The DUF427 domain-containing protein presents a chemically mixed site. Aromatic rings and prolines lie among charged side chains and loop backbone, so an antibody must cover the nonpolar patches while satisfying the polar groups beside them. All structures and binding effects described here are computed, and none is measured.

Target sequence: MSTGHRITIEQGTEHVRVVRDGQTIAESHSPLLLRETGCPVRYYLPPEDVRTELLTPSDTSTHCPFKGDASYWSLAGAPDLVWAYPTPKAEVAQVKDHFCFYDTEVVAA

Starting antibody Fv: VH: QVQLVQSGAEVKKPGASVKVSCKASGYNFNYKPINWVRQAPGQGLEWIGWIIPASGETKYNEKFKGRVTMTRDTSISTAYMELSRLRSDDTAVYYCATGKIPNPWDLAYWGQGTLVTVSS VL: DIQMTQSPSSLSASVGDRVTITCKASQNIYEVLAWFQQKPGKAPKALIYSTSYLYSGVPSRFSGSGSGTDFTLTISSLQPEDFATYYCQQYMSLPFTFGQGTKLEIK

Folding the sequences together gives this model.
């Protein structure tokens, strides 16, 4: 990693939920917390905590020079709200196949 | 649609300060940092710094450290850049910009620019 | 700071030409390089990130390549709307730095 750019990943215990149009799409008590310079904390959810039958694969792909190639999924009526890194770079290998959502909510205890 | 709308042009005297605003819409303001970049007339682009709206954390180009302050008001999705002790060579168009790609430091979306003219 | 040097500073070309603009970094930036297009009186428009990845809506005649310190932007068949100034930018290391620009003019 370059000077001035850092990525750290830690196993979280936060209760996080993704809700859209009154429907829970994902809910986890074991999100990975990815902290990256210049970004807010990101919650990467294990696939078993995501209702993957509600996700529609997208043709969208993006490249992060620090994390690798992202694949995207759409939620009903909203394109590309979900991404994951199927083949992440070695420095962030822990996020492999974990799903990250636009606007993940941390649930109050 | 993502939009960054900046405050209007400013004319300042040497020694004064200027504060430029950048109002974001069409995305979660906390999602990506707001970058500030300037361009003097007929010149190239120069990065000034960025602010993370969620935390208020900033990084400044050392060239401007001590003269630049970046702030934000998350309740109105607006970022600010203040440059103090202005000199004639601070005359430039000042842009705000933010990313599209979830995690990289990209500058996908740009404001329309704010011309700051510093003259006696 | 990482210095970014573009070549040429300006060039003239005709519609339909293949155009190549180069950008050299003073130290290794891997693939962490972007390209921008700017027309007079307008904000820069992002074209390419991570050396070779096009933003959506950018015409496929634009392409980028390179790694390490040497990078190129190629326009495969120049169109009238492509006459502009082009900037490369490294974002590997703070401060982010831009090349001095390449002005592409109609012949």
């Amino acid at each position: 990693m370059s000077t001035g750019h850092r990525i750290t990943i830690e196993q979280g215990t936060e209760h996080v939920r993704v809700v859209r149009d009154g429907q829970t799409i994902a809910e986890s008590h074991s999100p990975l917390l990815l902290r990256e310079t210049g970004c807010p904390v990101r919650y990467y959810l294990p696939p078993e905590d995501v209702r993957t039958e509600l996700l529609t694969p997208s043709d969208t792909s993006t490249h992060c020079p620090f994390k690798g190639d992202a694949s995207y999924w759409s939620l009903a009526g909203a394109p590309d709200l979900v991404w994951a890194y199927p083949t992440p770079k070695a420095e962030v290998a822990q996020v492999k196949d974990h799903f990250c959502f636009y606007d993940t909510e941390v649930v109050a205890a | 649609q993502v939009q960054l709308v900046q405050s209007g042009a400013e004319v300042k005297k040497p020694g004064a300060s200027v504060k430029v605003s950048c109002k974001a819409s069409g995305y979660n303001f906390n999602y990506k940092p707001i970058n500030w970049v300037r361009q003097a007339p007929g010149q190239g682009l120069e990065w000034i710094g960025w602010i993370i709206p969620a935390s208020g954390e900033t990084k400044y180009n050392e060239k401007f450290k001590g003269r630049v302050t970046m702030t934000r008001d998350t309740s109105i999705s607006t970022a600010y850049m203040e440059l103090s002790r202005l000199r004639s060579d601070d005359t430039a168009v000042y842009y705000c910009a933010t990313g599209k790609i979830p995690n990289p430091w990209d500058l996908a979306y740009w404001g329309q620019g704010t011309l700051v003219t510093v003259s006696s | 700071d990482i210095q970014m040097t573009q070549s040429p500073s300006s060039l003239s070309a005709s519609v339909g030409d293949r155009v190549t603009i180069t950008c050299k970094a003073s130290q290794n930036i891997y693939e962490v390089l972007a390209w921008f297009q700017q027309k007079p009186g307008k904000a820069p428009k992002a074209l390419i990130y991570s050396t070779s990845y096009l933003y959506s809506g950018v015409p496929s005649r634009f392409s980028g390549s390179g790694s390490g310190t040497d990078f190129t932007l190629t326009i495969s068949s120049l169109q009238p709307e492509d006459f502009a100034t082009y900037y490369c930018q490294q974002y590997m290391s703070l401060p982010f730095t831009f090349g001095q620009g390449t002005k592409l003019e109609i012949k």

Antibody residues are marked HC (heavy chain) or LC (light chain) and numbered sequentially along each chain. Unmarked residues belong to the target. Each variant is compared with the template, the best design so far.

## HC position 28

What does replacing HC Asn28 with Glu in CDR-H1 do?

Prediction: The variant ranks about the same. A hydrogen bond to Asp103 gives way to two neighbouring negative charges, while LC Ser93 gains contact with Thr3. The template keeps Asn.

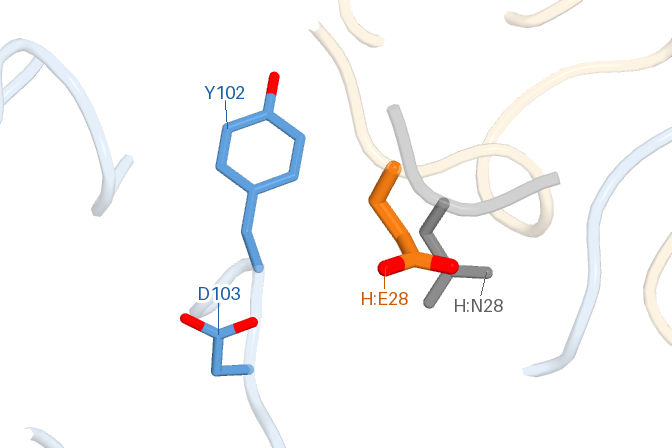
HC Asn28 (gray) to Glu (orange), with target Tyr102 and Asp103 in blue. These views use one predicted model apiece and draw its polar contacts as dashes; the discussion ignores those that don't recur across predictions.

## LC position 94

How does LC Leu94 to Met fare in CDR-L3?

Prediction: The ranking hardly moves, and Leu stays. Leu grazes Thr3, and Met grazes both Thr3 and Thr37, so neither is closely engaged.

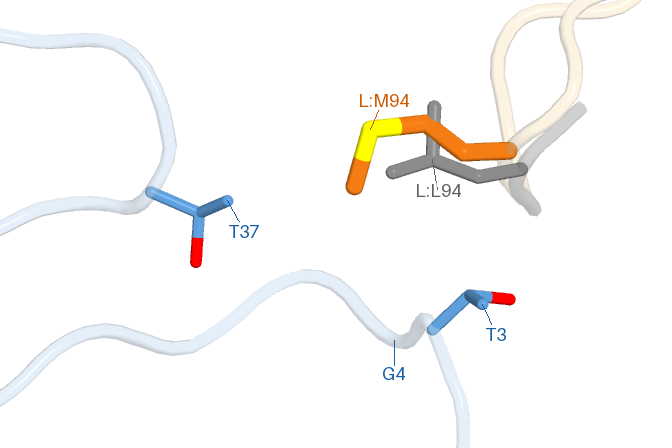
LC Leu94 to Met, with target Thr3, Gly4 and Thr37.

## LC position 92

What follows from LC Met92 to Trp, also in CDR-L3?

Prediction: It ranks level with the template, and Met stays. The larger ring keeps the Ser2 contact and reaches Phe66. HC Tyr31 gains backbone hydrogen bonds to Asp103 and Thr104 but stops resting against Arg42.

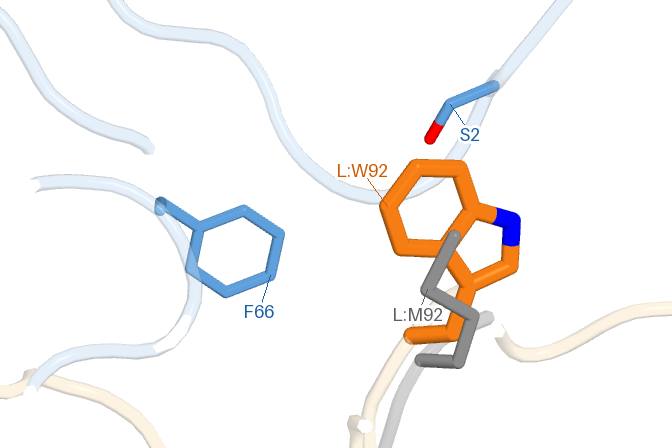
LC Met92 to Trp, with target Ser2 and Phe66.

## HC positions 31 and 52

What if HC Tyr31 to Arg in CDR-H1 accompanies HC Ile52 to Leu in CDR-H2?

Prediction: The pair ranks worse and is dropped. In the template, HC Tyr31 lies against Arg42, Trp83 and Tyr102, and HC Ile52 covers Gly38. The variant cannot be placed reliably on the target. Repulsion between the new Arg and Arg42 is plausible, but neither replacement is isolated.

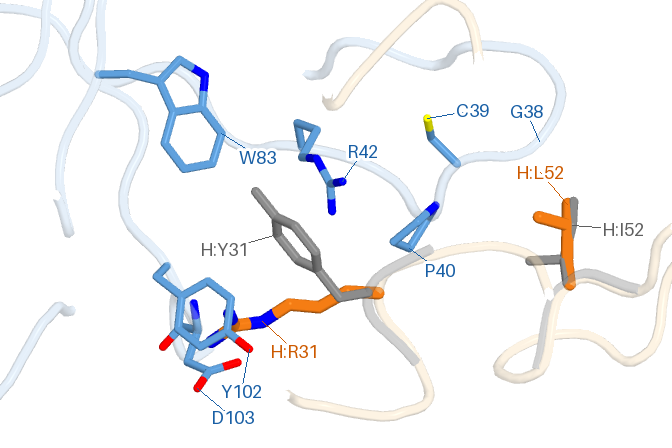
HC Tyr31 to Arg and HC Ile52 to Leu, laid onto the earlier pose, with target Gly38, Arg42, Trp83 and Tyr102.

## HC position 103

How does CDR-H3 respond to HC Asn103 to Trp?

Prediction: The rank is essentially unchanged, so Asn remains. Asn only skims Lys67 and Tyr85, whereas Trp settles against Cys64 and Pro65. HC Ile101 shifts from Thr62 to Trp83 and Tyr102. The added nonpolar contact brings no evident advantage.

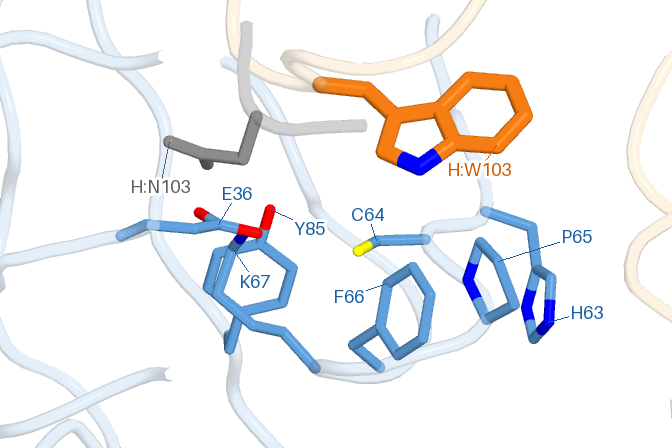
HC Asn103 to Trp, with target Cys64, Pro65, Lys67 and Tyr85.

## HC position 103 again

And what of HC Asn103 to His?

Prediction: This variant ranks better and becomes the template. Where Asn makes only glancing contacts, His meets Thr62 and His63 and hydrogen-bonds to the His63 backbone. HC Ile101 moves from Thr62 to Trp83. Since Trp adds packing without that bond, the polar anchor may be what helps.

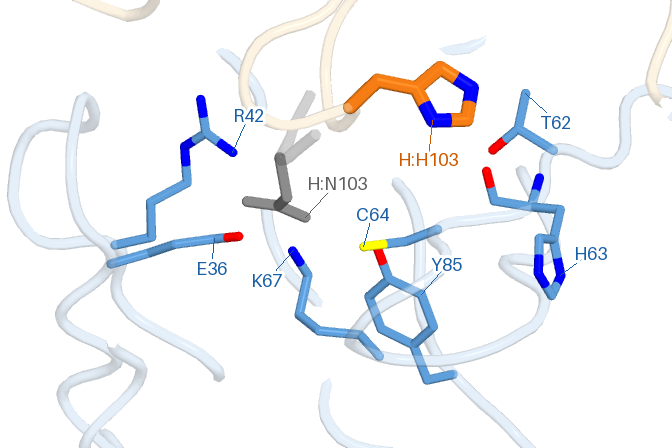
HC Asn103 to His, with target Thr62, His63 and Cys64.

## LC position 53

What is the effect of LC Tyr53 to Ile in CDR-L2?

Prediction: It ranks worse, so Tyr is retained. Both side chains touch His63, but HC His103 loses its contact with Thr62. A flat aromatic ring probably suits the imidazole of His63 better than a branched aliphatic group does.

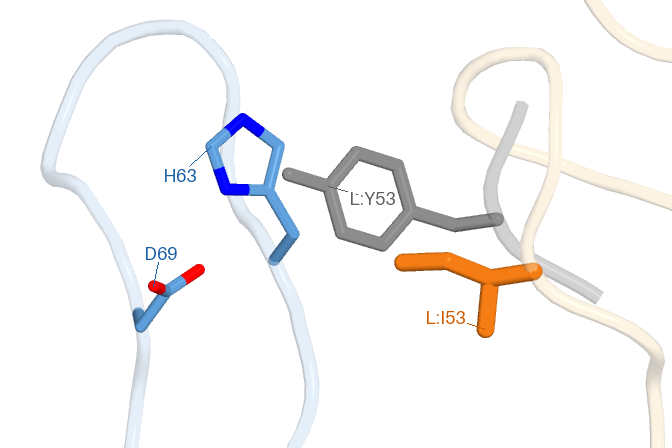
LC Tyr53 to Ile, with target His63 and Asp69.

## HC position 33

Where does HC Pro33 to Ala leave CDR-H1?

Prediction: The design ranks better, and Ala is carried forward. Pro sits against Gly38, which Ala only brushes. The contacts do not explain the gain, though removing the proline ring may let the backbone relax.

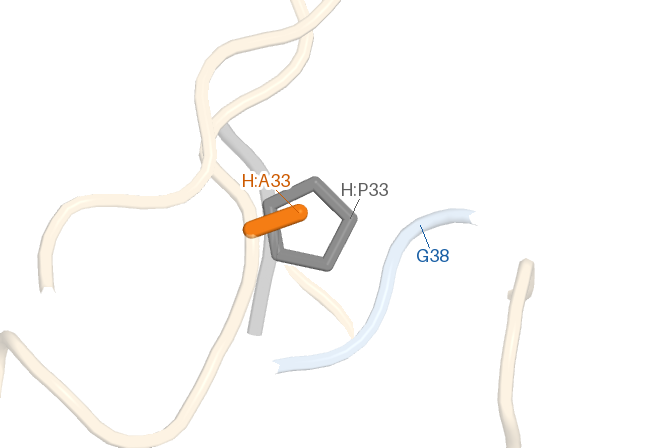
HC Pro33 to Ala, with target Gly38.

## HC position 99

Does HC Gly99 to Ser in CDR-H3 change anything?

Prediction: The two rank alike, and Gly stays. Neither residue makes lasting contact with the target, so the added hydroxyl has no apparent partner there.

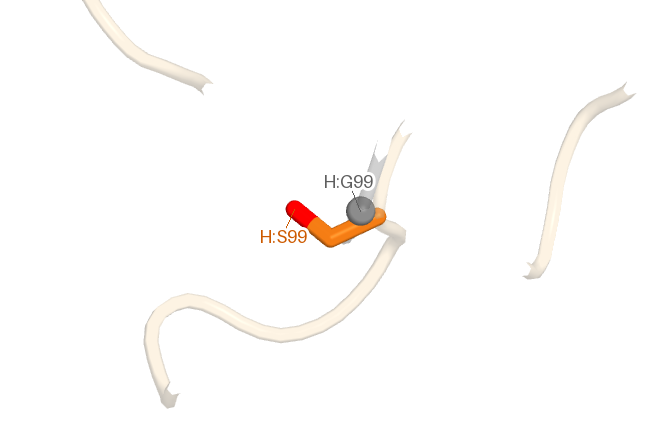
HC Gly99 to Ser, with no target residue near enough to draw.

## HC position 105

What comes of HC Trp105 to Leu in CDR-H3?

Prediction: There is no clear change in rank, and Trp is kept. Trp covers Gly4, His5 and Thr37 and hydrogen-bonds to the Thr37 backbone. Leu lacks that bond but contacts Thr37 and Gly38, while HC Pro104 picks up His5, perhaps compensating.

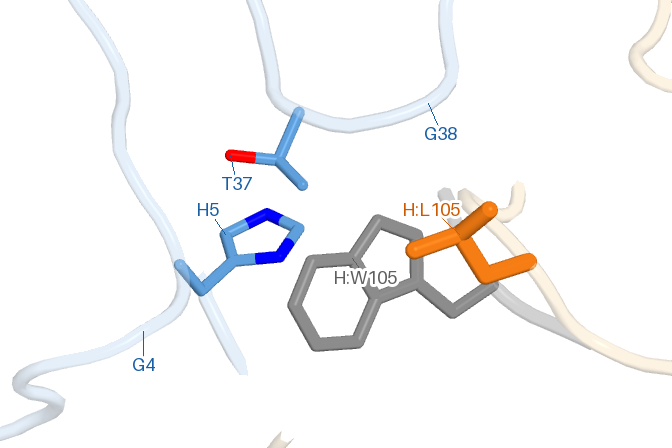
HC Trp105 to Leu, with target Gly4, His5, Thr37 and Gly38.

## LC position 92 again

How does LC Met92 to Val compare?

Prediction: It ranks much like the template, which keeps Met. The shorter Val gives up Ser2 and only brushes Met1 and Thr3, and LC Glu31 loses its salt bridge to Lys89. With Trp also neutral, this position seems tolerant of size.

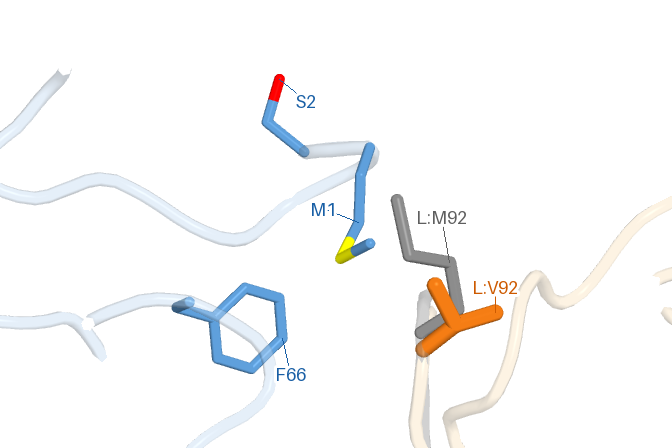
LC Met92 to Val, with target Met1, Ser2 and Phe66.

## HC position 30

What happens with HC Asn30 to Leu in CDR-H1?

Prediction: The ranking holds steady, and Asn remains. Both residues just graze Pro40, probably too lightly for their polarity to matter.

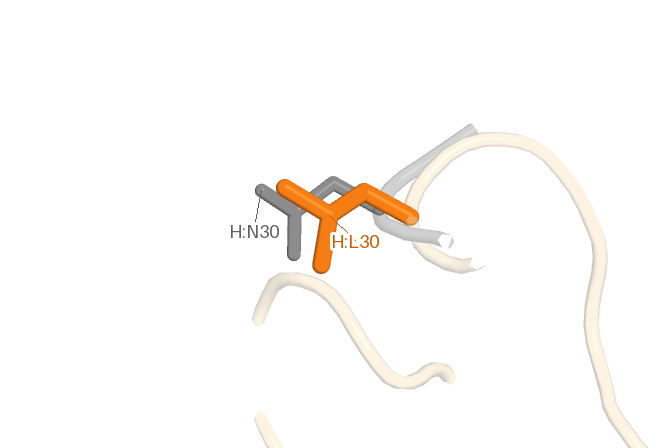
HC Asn30 to Leu, with no target residue near enough to draw.

## HC positions 31 and 103

What results from HC Tyr31 to His together with HC His103 back to Asn?

Prediction: The combination ranks better and is the new template. HC His31 preserves the Tyr102 contact and the hydrogen bond from its own backbone to Arg42, and adds hydrogen bonds to Asp103 and the Tyr102 backbone. HC Asn103 trades packing against Thr62 and His63 for Cys64, and now makes the His63 backbone bond itself, so that bond does not require His. The richer network at HC position 31 may explain the gain, but the two replacements are not separated.

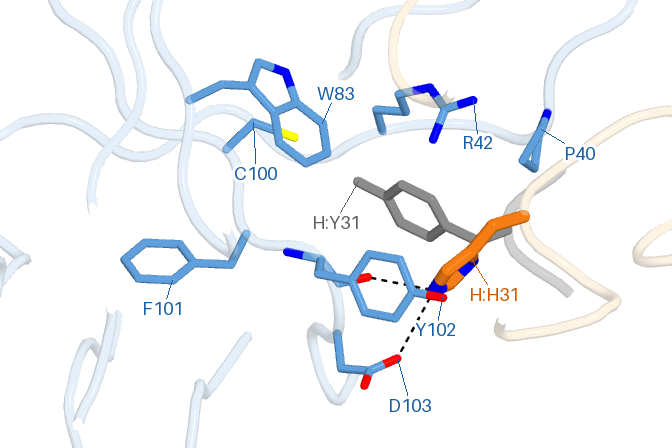
HC Tyr31 to His, with target Arg42, Tyr102 and Asp103.

## LC position 91

What does LC Tyr91 to Asn do in CDR-L3?

Prediction: The variant ranks far worse and is discarded. Tyr lightly touches Pro65 and Phe66, and Asn only Phe66. However, HC Pro104 leaves Cys64 and Phe66 for Cys39, and LC Met92 loses Thr3. The ring may therefore brace neighbouring binder residues against the target.

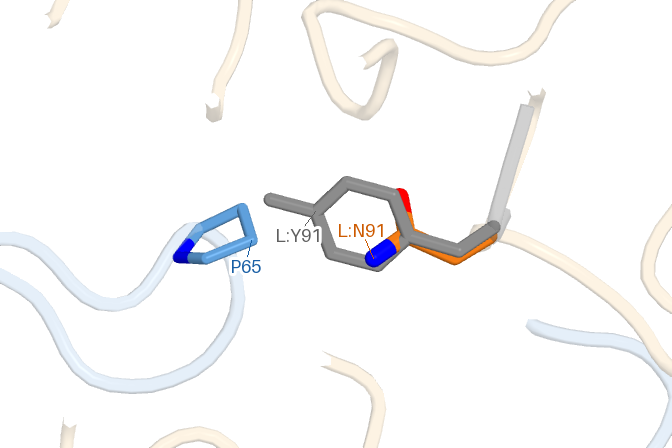
LC Tyr91 to Asn, with target Pro65.

## HC position 31 and LC position 91

What if HC His31 to Asp joins LC Tyr91 to Asn?

Prediction: This pair also ranks far worse, and neither is adopted. HC Asp31 loses the hydrogen bonds to Tyr102 and Asp103 and places its negative charge near Asp103, while LC Asn91 makes no stable target contact. HC Asn28 leaves Tyr102, and HC Ile101 swaps Trp83 for Thr62. Because LC Asn91 alone already ranks far worse, the cost of Asp is uncertain.

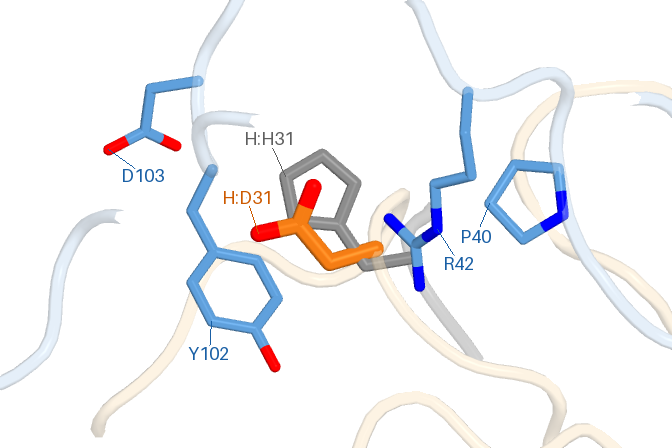
HC His31 to Asp, with target Arg42, Tyr102 and Asp103.

## HC position 104

How does HC Pro104 to Asp fare in CDR-H3?

Prediction: It ranks far worse, and Pro stays. Pro nestles against Glu36, Cys64 and Phe66, whereas Asp only skims Cys39 and the stretch from His63 to Phe66. HC Asn28 again loses Tyr102, and HC Ile101 loses Trp83. A carboxylate probably fits poorly among nonpolar groups and acidic Glu36, and the loop may also miss proline's rigidity.

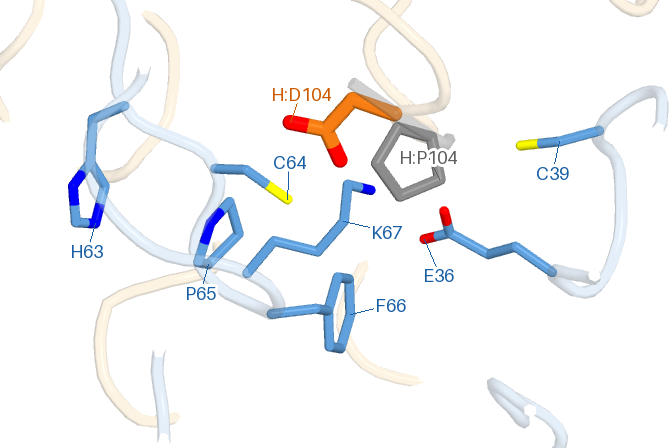
HC Pro104 to Asp, with target Glu36, Cys39, Cys64 and Phe66.

## The resulting design

The best design differs from the start by HC Tyr31 to His and HC Pro33 to Ala. It ranks far better than the start, and its interface is predicted with confidence.

Final Fv: VH: QVQLVQSGAEVKKPGASVKVSCKASGYNFNHKAINWVRQAPGQGLEWIGWIIPASGETKYNEKFKGRVTMTRDTSISTAYMELSRLRSDDTAVYYCATGKIPNPWDLAYWGQGTLVTVSS VL: DIQMTQSPSSLSASVGDRVTITCKASQNIYEVLAWFQQKPGKAPKALIYSTSYLYSGVPSRFSGSGSGTDFTLTISSLQPEDFATYYCQQYMSLPFTFGQGTKLEIK

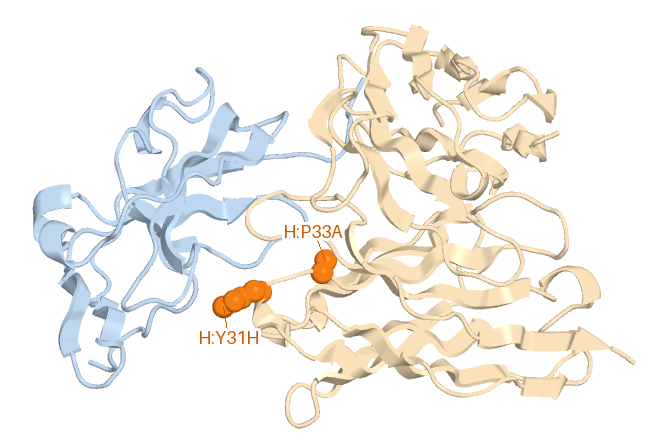
The final complex, with the target pale blue, the binder pale orange and side chains that differ from the start as orange spheres.

## What this target wants

The predictions favor hydrogen-bonding side chains at two spots: HC His31, alongside HC Asn28, facing Tyr102 and Asp103, and HC position 103 at the His63 backbone. Between them, HC Ile101 and HC Pro102 cover Trp83. Nonpolar HC Pro104 fits against Cys64 and Phe66, while HC Trp50, HC Ile52 and HC Trp105 cover the loop from Thr37 to Pro40. Ala is preferred to Pro at HC position 33.

On the light chain, the predictions favor aromatic rings: LC Tyr53 against His63, and LC Tyr91 as a likely support. HC positions 30, 99 and 105 and LC positions 92 and 94 tolerate the replacements tried.

The replacements to avoid are Asp at HC position 104, Asn at LC position 91 and Ile at LC position 53. Charged residues at HC position 31 are suspect, although they appear only in paired replacements.